# Side-chain substitutions in a minibinder against a Streptomycetaceae PE domain-containing protein

A largely helical surface that mixes polar and nonpolar groups poses a chemical problem: a binder must cover the nonpolar side chains while compensating their polar neighbors for the water they lose. The site considered here, on a PE domain-containing protein from Streptomycetaceae, sets methionine, valine, proline and aromatic residues among glutamines, asparagines and serines.

Target sequence: MPSSTADDDHRDDHNRIPEETDPMTDKTPARLADDAYEALRALNHATLAPTRGDEDWEFPGDAYSVVGNLSQAAMVLPQALEQTEALVKHLEASGNLRSDRNTLDTDLAATYDGLAEAKAAAQTLFEALNRAHSGLSPIAYKD

Starting binder, 90 residues: ESLLQLYVRNLIANLKEFKLDDEDPDLDKKRNKAIELLEKAKTAEEVYNILKELKAAFESKKATEERDILNIKYIIRFIEIILNYIESQQ

Folding the sequences together gives this model.
């Protein structure tokens, strides 16, 4: 293992996300999206090692649960993307937006096109993960 | 196709494939009825009422096999996602 990683083990407390201490304090949408990224990064780390029987992947049931949970994460993505688009459209309607390049209309069109493509891709991702989840359903260890 | 219509179509597909190792004819009857009703539903209110009843049916199943527990949980969460979406649009 490399002794110096991009995360640098010398990070002090100020580099860490503060521990959430009050459930009445709502996270912003941007923070929630960052949390989703961090959860997937943690999953990548948890599944790096090849299965050796008992340490990182213990049973076909673990794979079944991971794929099922990922499929449902994909299922909720279209709503998040649609509501993000709605926010951008709301800001556009305000008349207060500008583009530093004087290309606002083109910049917004690219935004909406990307979000529309992302919504379609999220459905395709869900369908694929759901198919994989269904495929895992009857699988078990041999006797 | 609206997001609600997409969600309902996806749920129907999963309900049609749903199986338990420990078979439950009463749950199967309720599942098949819900599929029929969902295919005919025209409004978010109709979908909501059908799914509330279906959720209660799955929640009442006392599964003991690990795979059955996971499958029931998956369907319950699927239903909750749709119910939460409908509520968010009110």
């Amino acid at each position: 293992m490399p002794s110096s990683t991009a995360d640098d083990d010398h990070r002090d407390d100020h580099n860490r996300i503060p521990e959430e201490t009050d459930p009445m304090t709502d996270k912003t949408p941007a923070r929630l999206a960052d949390d989703a990224y961090e959860a997937l990064r943690a999953l990548n780390h948890a599944t790096l090692a090849p299965t050796r029987g008992d340490e990182d992947w213990e049973f076909p049931g673990d794979a079944y649960s991971v794929v099922g949970n990922l499929s449902q994460a994909a299922m909720v993505l279209p709503q998040a993307l649609e509501q993000t688009e709605a926010l951008v459209k709301h800001l556009e309607a305000s008349g207060n937006l500008r583009s530093d390049r004087n290309t606002l209309d083109t910049d917004l069109a690219a935004t909406y096109d990307g979000l529309a493509e992302a919504k379609a891709a999220a459905q395709t991702l869900f369908e694929a993960l759901n198919r994989a989840h269904s495929g895992l359903s009857p699988i078990a260890y041999k006797d | 196709e609206s997001l609600l219509q997409l969600y309902v179509r996806n749920l129907i597909a999963n309900l049609k494939e749903f199986k338990l190792d420990d078979e439950d004819p009463d749950l199967d009857k309720k599942r098949n009825k819900a599929i029929e009703l969902l295919e005919k539903a025209k409004t978010a209110e109709e979908v909501y009422n059908i799914l509330k009843e279906l959720k209660a049916a799955f929640e009442s199943k006392k599964a003991t096999e690990e795979r059955d527990i996971l499958n029931i949980k998956y369907i319950i969460r699927f239903i909750e996602i749709i119910l939460n979406y409908i509520e968010s649009q009110q």

All structures and outcomes described here are model predictions, not experimental results.

The binder meets the target through two helices. Helix 1 runs from target P78 and Q79, past F126, to N130 and S134. Helix 4 runs from target Y64 and S137, across Q72 and M75, to Q79. Each variant is built on and compared with the best design so far, called the template. Substitutions always refer to the binder, and target residues are marked as such.

## 1. L3V

Binder L3, near the start of helix 1, rests against target P78 and Q79. The L3V variant's affinity for the target is estimated to be lower than that of the starting design, which remains the template.

The model cannot place this variant reliably, so its contacts are unknown. Valine is shorter than leucine and less favorable in a helix, and either property could contribute.

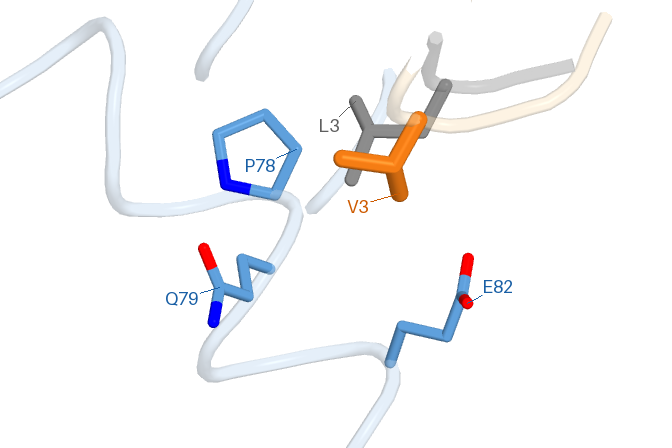
L3V beside target P78, Q79 and E82, with the old side chain in gray, the new one in orange and target residues in blue. The close-ups each come from a single predicted structure, whose polar contacts are dashed; some don't hold up in repeat predictions, and the text doesn't count them.

## 2. R67K

In helix 4, binder R67 lies against target Y64 and S137 and hydrogen-bonds to the S137 backbone. Modeling suggests that, with R67K, the binder gains affinity, and this variant becomes the template.

Lysine keeps the charge and the backbone hydrogen bond but gives up the packing. On helix 1, binder L3 trades target Q79 for Q123, and binder L6 picks up target F126 and E127. The benefit may therefore come from a shift in how the whole binder sits.

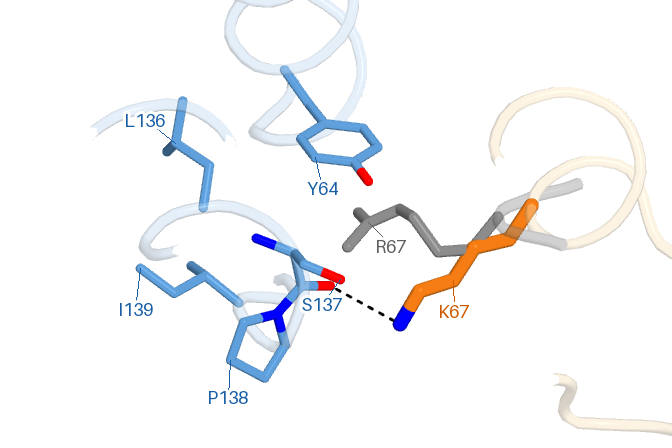
R67K with target Y64 and the stretch from L136 to I139.

## 3. L6M and I81Y

Binder L6 touches target Q123, F126 and E127, while binder I81 sits on target Q72, M75 and V76. For L6M with I81Y, the model expects binding to fall sharply. The template is unchanged.

Methionine contacts target P78 and Q123, leaving F126 and E127. Tyrosine keeps target M75 and V76 and hydrogen-bonds to Q79, but binder S88 loses its own bond to that glutamine, and binder I82 leaves target M75. Packing seems disturbed on both helices, and neither substitution can be blamed alone.

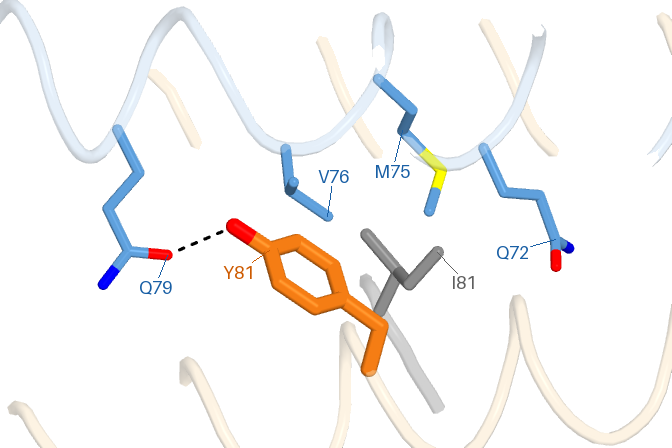
I81Y among target Q72, M75, V76 and Q79.

## 4. Y74V and F78L

Binder Y74 covers target G68, Q72 and H133, hydrogen-bonds to target S71 and N130, and bonds through its backbone to target Q72. Binder F78 contacts target M75 and F126. With Y74V and F78L, the predicted interface is likely far worse than the template's, and the pair is dropped.

No dependable bound structure emerges. Removing neighboring aromatic rings plausibly leaves the middle of the interface underfilled, although this variant does not separate their contributions.

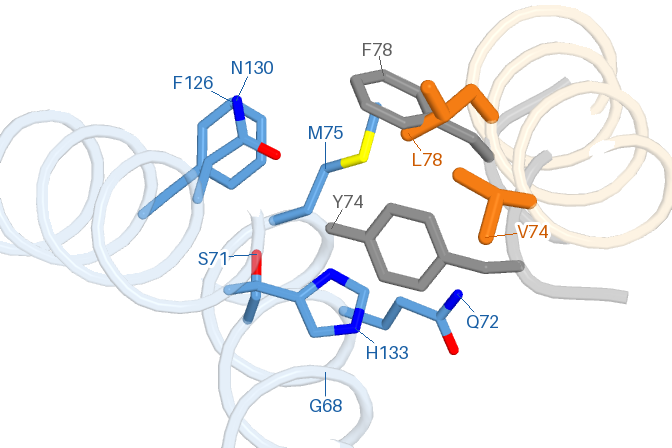
Y74V and F78L facing target G68, S71, Q72, M75, F126, N130 and H133.

## 5. I82Y

Binder I82 makes a nonpolar contact from helix 4 to target M75. On this prediction, I82Y would make binding much weaker, so isoleucine stays.

The variant's position on the target is uncertain. Binder Y7, F78 and I81 also gather around target M75, and there may be no room among them for a longer, rigid ring with a polar tip.

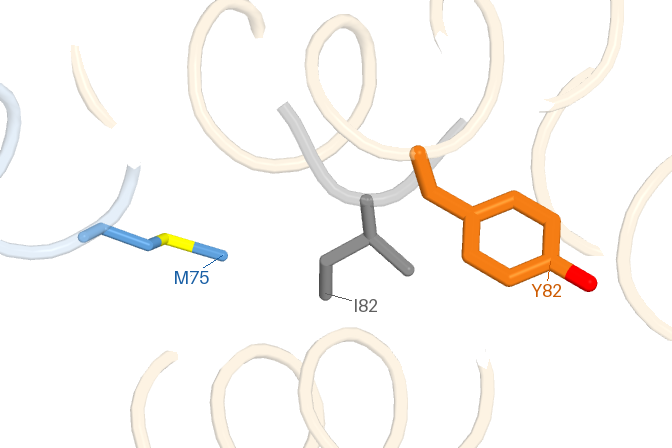
I82Y next to target M75.

## 6. Y85E

Toward the end of helix 4, binder Y85 leans on target Q79. The predicted outcome for Y85E, with the template as the point of comparison, is a large loss. Tyrosine is retained.

The model settles on no trustworthy complex. A likely explanation is that a ring offers the glutamine a broad, neutral surface, whereas a carboxylate covers less and is costly to take out of water.

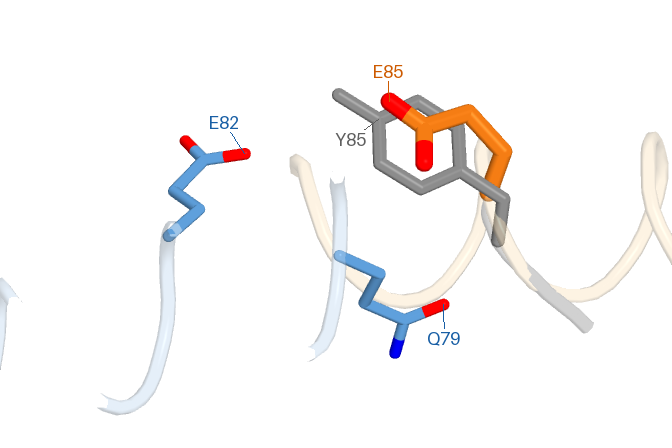
Y85E near target Q79 and E82.

## 7. Y74N

Y74N alone replaces the binder ring that spans target G68, Q72 and H133 and hydrogen-bonds to target S71 and N130. The variant's affinity is estimated to be close to that of the template, which is kept.

Asparagine retains only the bond from its backbone to target Q72, while binder N71 gains packing against target Y64. Despite its extensive contacts, the tyrosine side chain appears replaceable. The loss in variant 4 may thus stem from F78L, from valine's poor fit in a helix, or from both.

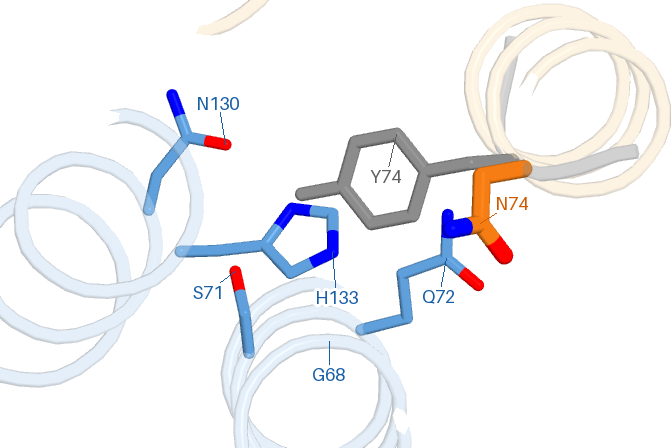
Y74N with target G68, S71, Q72, N130 and H133.

## 8. R77Q

Binder R77, on helix 4, hydrogen-bonds to target N69 and Q72 and lies along the latter. Modeling suggests that R77Q costs the binder a great deal of affinity, and arginine stays.

Glutamine only grazes those residues, probably because it lacks arginine's reach. Helix 1 contacts also change: binder L6 leaves target F126 and E127, binder L3 moves from target Q123 to Q79, and binder N10 gains a hydrogen bond to target Q123.

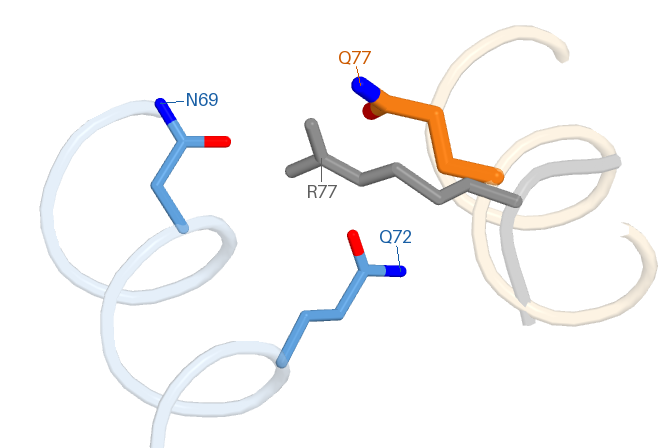
R77Q opposite target N69 and Q72.

## 9. L3R and K67L

Binder L3 contacts target P78 and Q123, and binder K67 hydrogen-bonds to the backbone of target S137. For L3R with K67L, the model expects binding to fall. Neither is carried forward.

Arginine keeps target P78 and forms a salt bridge with target E82. The new leucine touches target Y64 but has no side-chain donor for the backbone bond, and binder Y85 loses target Q79. The added ion pair apparently does not repay these losses, whichever substitution is responsible.

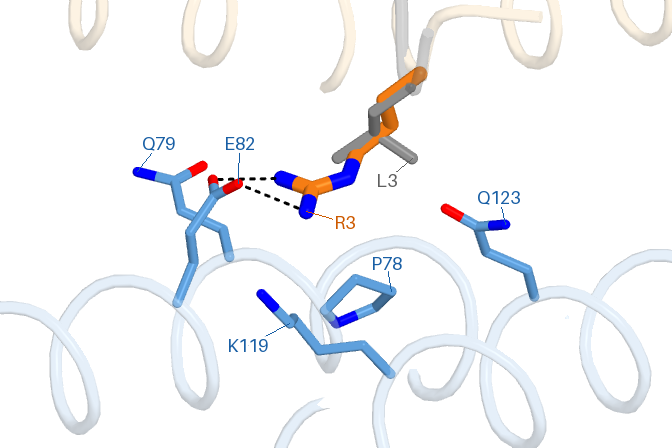
L3R surrounded by target P78, Q79, E82, K119 and Q123.

## 10. Y7M and R77L

Binder Y7 rests on target M75 and hydrogen-bonds to its backbone, while binder R77 bonds to target N69 and Q72. The modeled interface for Y7M with R77L is likely much poorer than that of the template, which stands.

The binding mode is unresolved. Neither new side chain can donate a hydrogen bond, which may explain the result. Because changing R77 alone is already costly in variant 8, the role of Y7 remains open.

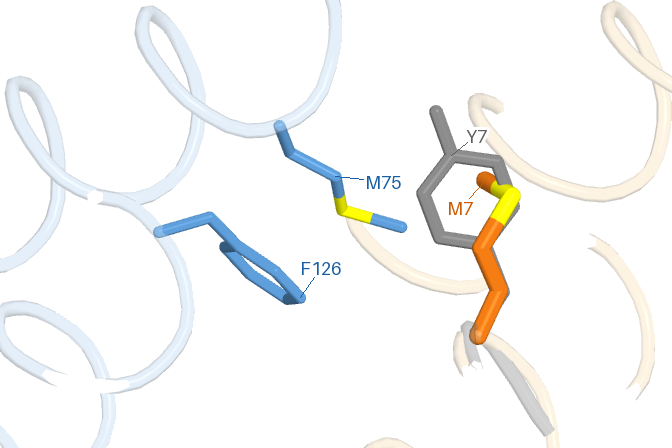
Y7M near target M75 and F126, with the variant superimposed on the template's pose.

## 11. L6E

Binder L6 lies across target Q123, F126 and E127. On this prediction, L6E would make binding weaker, and the template keeps leucine.

Glutamate touches and hydrogen-bonds to target Q123, but it leaves F126 and brings a negative charge near target E127. Repulsion and lost nonpolar contact probably outweigh the gains, which include contacts from binder K67 to target Y64 and the I139 backbone.

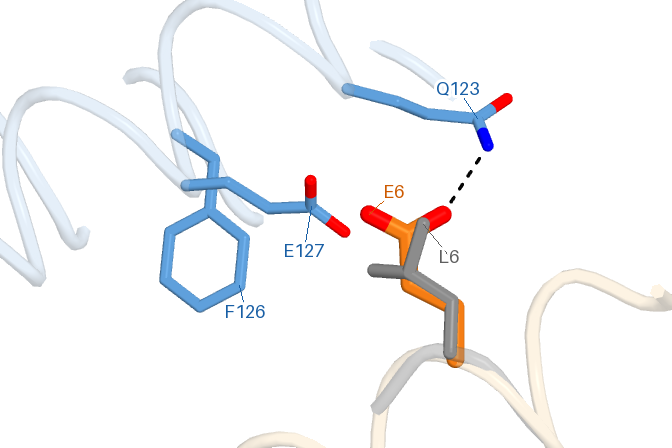
L6E beside target Q123, F126 and E127.

## 12. L3A

L3A trims the binder leucine that reaches target P78 and Q123 to a methyl group. Relative to the template, the computed outcome is a large loss, and the substitution is not kept.

Alanine makes no lasting contact. Binder L6 also loses target F126 and E127, and binder N10 loses its hydrogen bond to target E127. Together with L3V, this suggests that position 3 needs enough length to seat the start of helix 1.

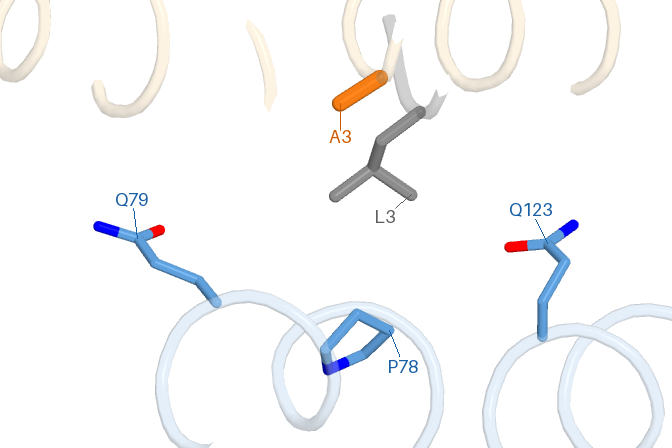
L3A with target P78, Q79 and Q123.

## 13. N10I

Binder N10, on helix 1, touches target F126 and E127 and hydrogen-bonds to the glutamate. The N10I variant's affinity is estimated to be far higher than the template's, and it becomes the new template.

Isoleucine sits against target F126 and N130, and binder Y7 now reaches target F126 as binder L6 leaves it. A nonpolar side chain probably suits this aromatic surface better than an amide that must shed water. The predicted gain comes even though binder Y74 loses its bonds to target S71 and N130 and binder E1 approaches the like-charged target E127.

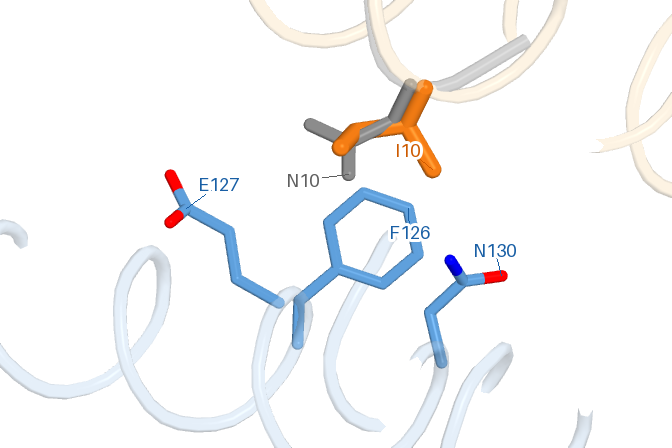
N10I against target F126, E127 and N130.

## 14. R9N and Y74E

Binder R9 forms a salt bridge with target E127, and binder Y74 covers target G68, Q72 and H133. Modeling suggests that, with R9N and Y74E, affinity drops steeply. The template is unchanged.

Asparagine has no persistent target contact, and binder E1 is no longer close to target E127. Glutamate keeps the bond from its backbone to target Q72 and adds one to target H133. Since position 74 tolerates neutral asparagine, the likelier causes are a partly buried charge there, the missing salt bridge, or both.

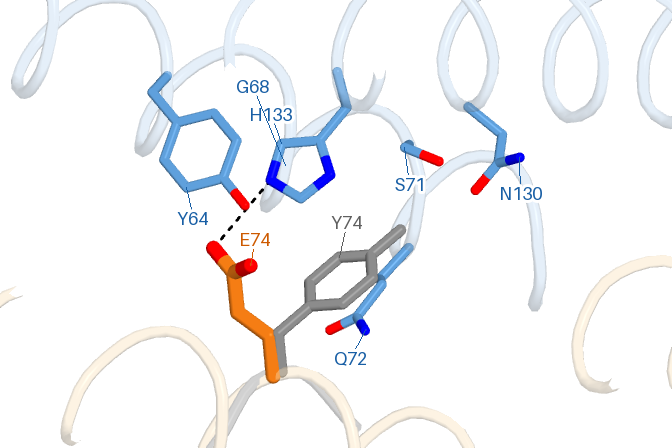
Y74E among target Y64, G68, S71, Q72, N130 and H133.

## 15. K67R and N71R

Binder K67 hydrogen-bonds to the backbone of target S137, and binder N71, one turn along helix 4, bonds to target Y64. For K67R with N71R, the model expects binding to rise. Both enter the template.

Binder R71 lies on target Y64 and bonds to the side chain and backbone of target S137, while binder R67 bonds to the backbone of target P138. Binder Y74 regains target S71, and binder L6 exchanges target E127 for F126. Long hydrogen-bond donors seem to suit this junction of helix and loop. Lysine is favored at position 67 in variant 2, which hints at N71R or the pairing as the cause, but neither substitution is isolated here.

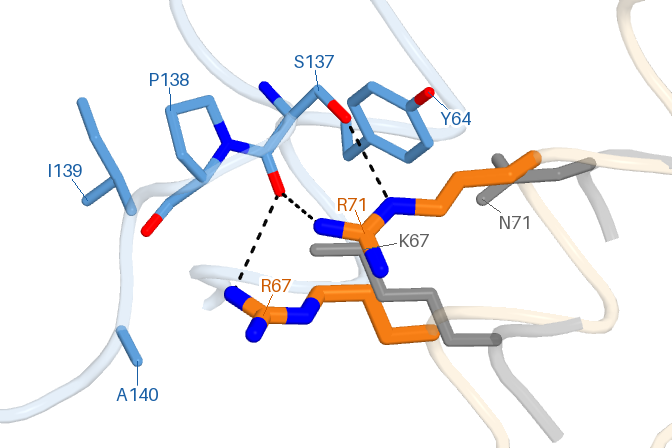
K67R and N71R with target Y64, S137, P138, I139 and A140.

## 16. L6F

Binder L6 now contacts target Q123 and F126. The predicted interface for L6F is likely about as good as the template's, and leucine is left in place.

Phenylalanine keeps those contacts and adds target E127, while binder Y7 loses target F126. The position appears to accept a larger nonpolar group, with gain and loss roughly canceling.

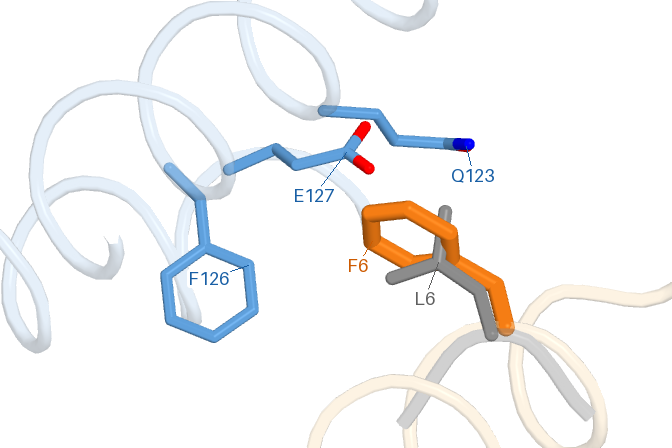
L6F alongside target Q123, F126 and E127.

## 17. I10F and E23P

Binder I10 touches target F126, E127 and N130, whereas binder E23 lies in a loop with no stable target contact. On this prediction, I10F with E23P would make binding weaker, so neither is adopted.

Phenylalanine reaches the same residues, but binder Y7 loses target F126, binder R9 loses its salt bridge, and binder Y74 no longer packs against target S71. The ring may crowd its neighbors, although an effect of proline on the loop cannot be excluded.

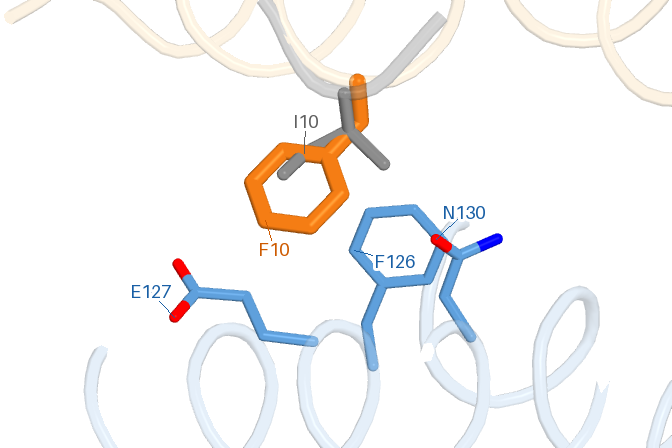
I10F facing target F126, E127 and N130.

## The best design and what the predictions favor

The best design overall is variant 15: ESLLQLYVRILIANLKEFKLDDEDPDLDKKRNKAIELLEKAKTAEEVYNILKELKAAFESKKATEERDILRIKYIIRFIEIILNYIESQQ

It differs from the start by N10I and N71R, position 67 having returned to arginine. Its interface is modeled with confidence, and it is predicted to bind far better than the starting design.

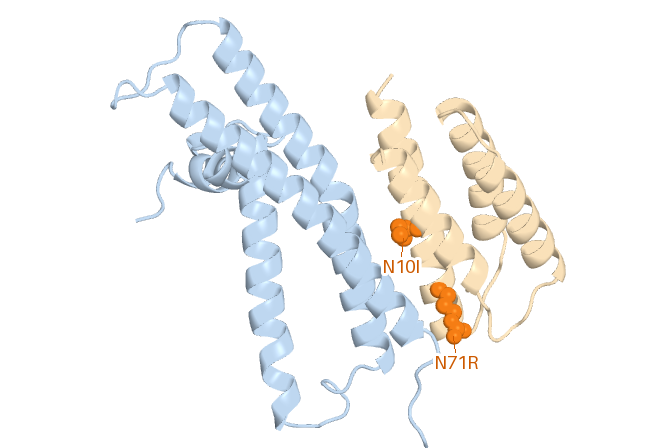
The final complex, with the target in pale blue, the binder in pale orange and the side chains that differ from the start as orange spheres.

On binder helix 1, the predictions favor nonpolar side chains of suitable size. The clearest case is isoleucine at position 10, against target F126. Position 6 takes leucine or phenylalanine, and position 3 prefers leucine against target P78. On helix 4, single substitutions support isoleucine at 82 beside target M75 and tyrosine at 85 over target Q79. Binder Y7, F78 and I81 complete the cluster around target M75, and binder R9 pairs with target E127, though these four are changed only in combination.

At the polar end of the site, the predictions favor long hydrogen-bond donors: arginine at binder position 77 for target N69 and Q72, and arginines at 67 and 71 together for target Y64, S137 and P138. Position 74 accepts tyrosine or asparagine, so a richly connected side chain need not be essential.

The predictions disfavor shorter side chains at binder positions 3 and 77, tyrosine at 82, and glutamate at 6, 85 and possibly 74. They also argue against giving up close nonpolar packing merely to add a hydrogen bond or salt bridge.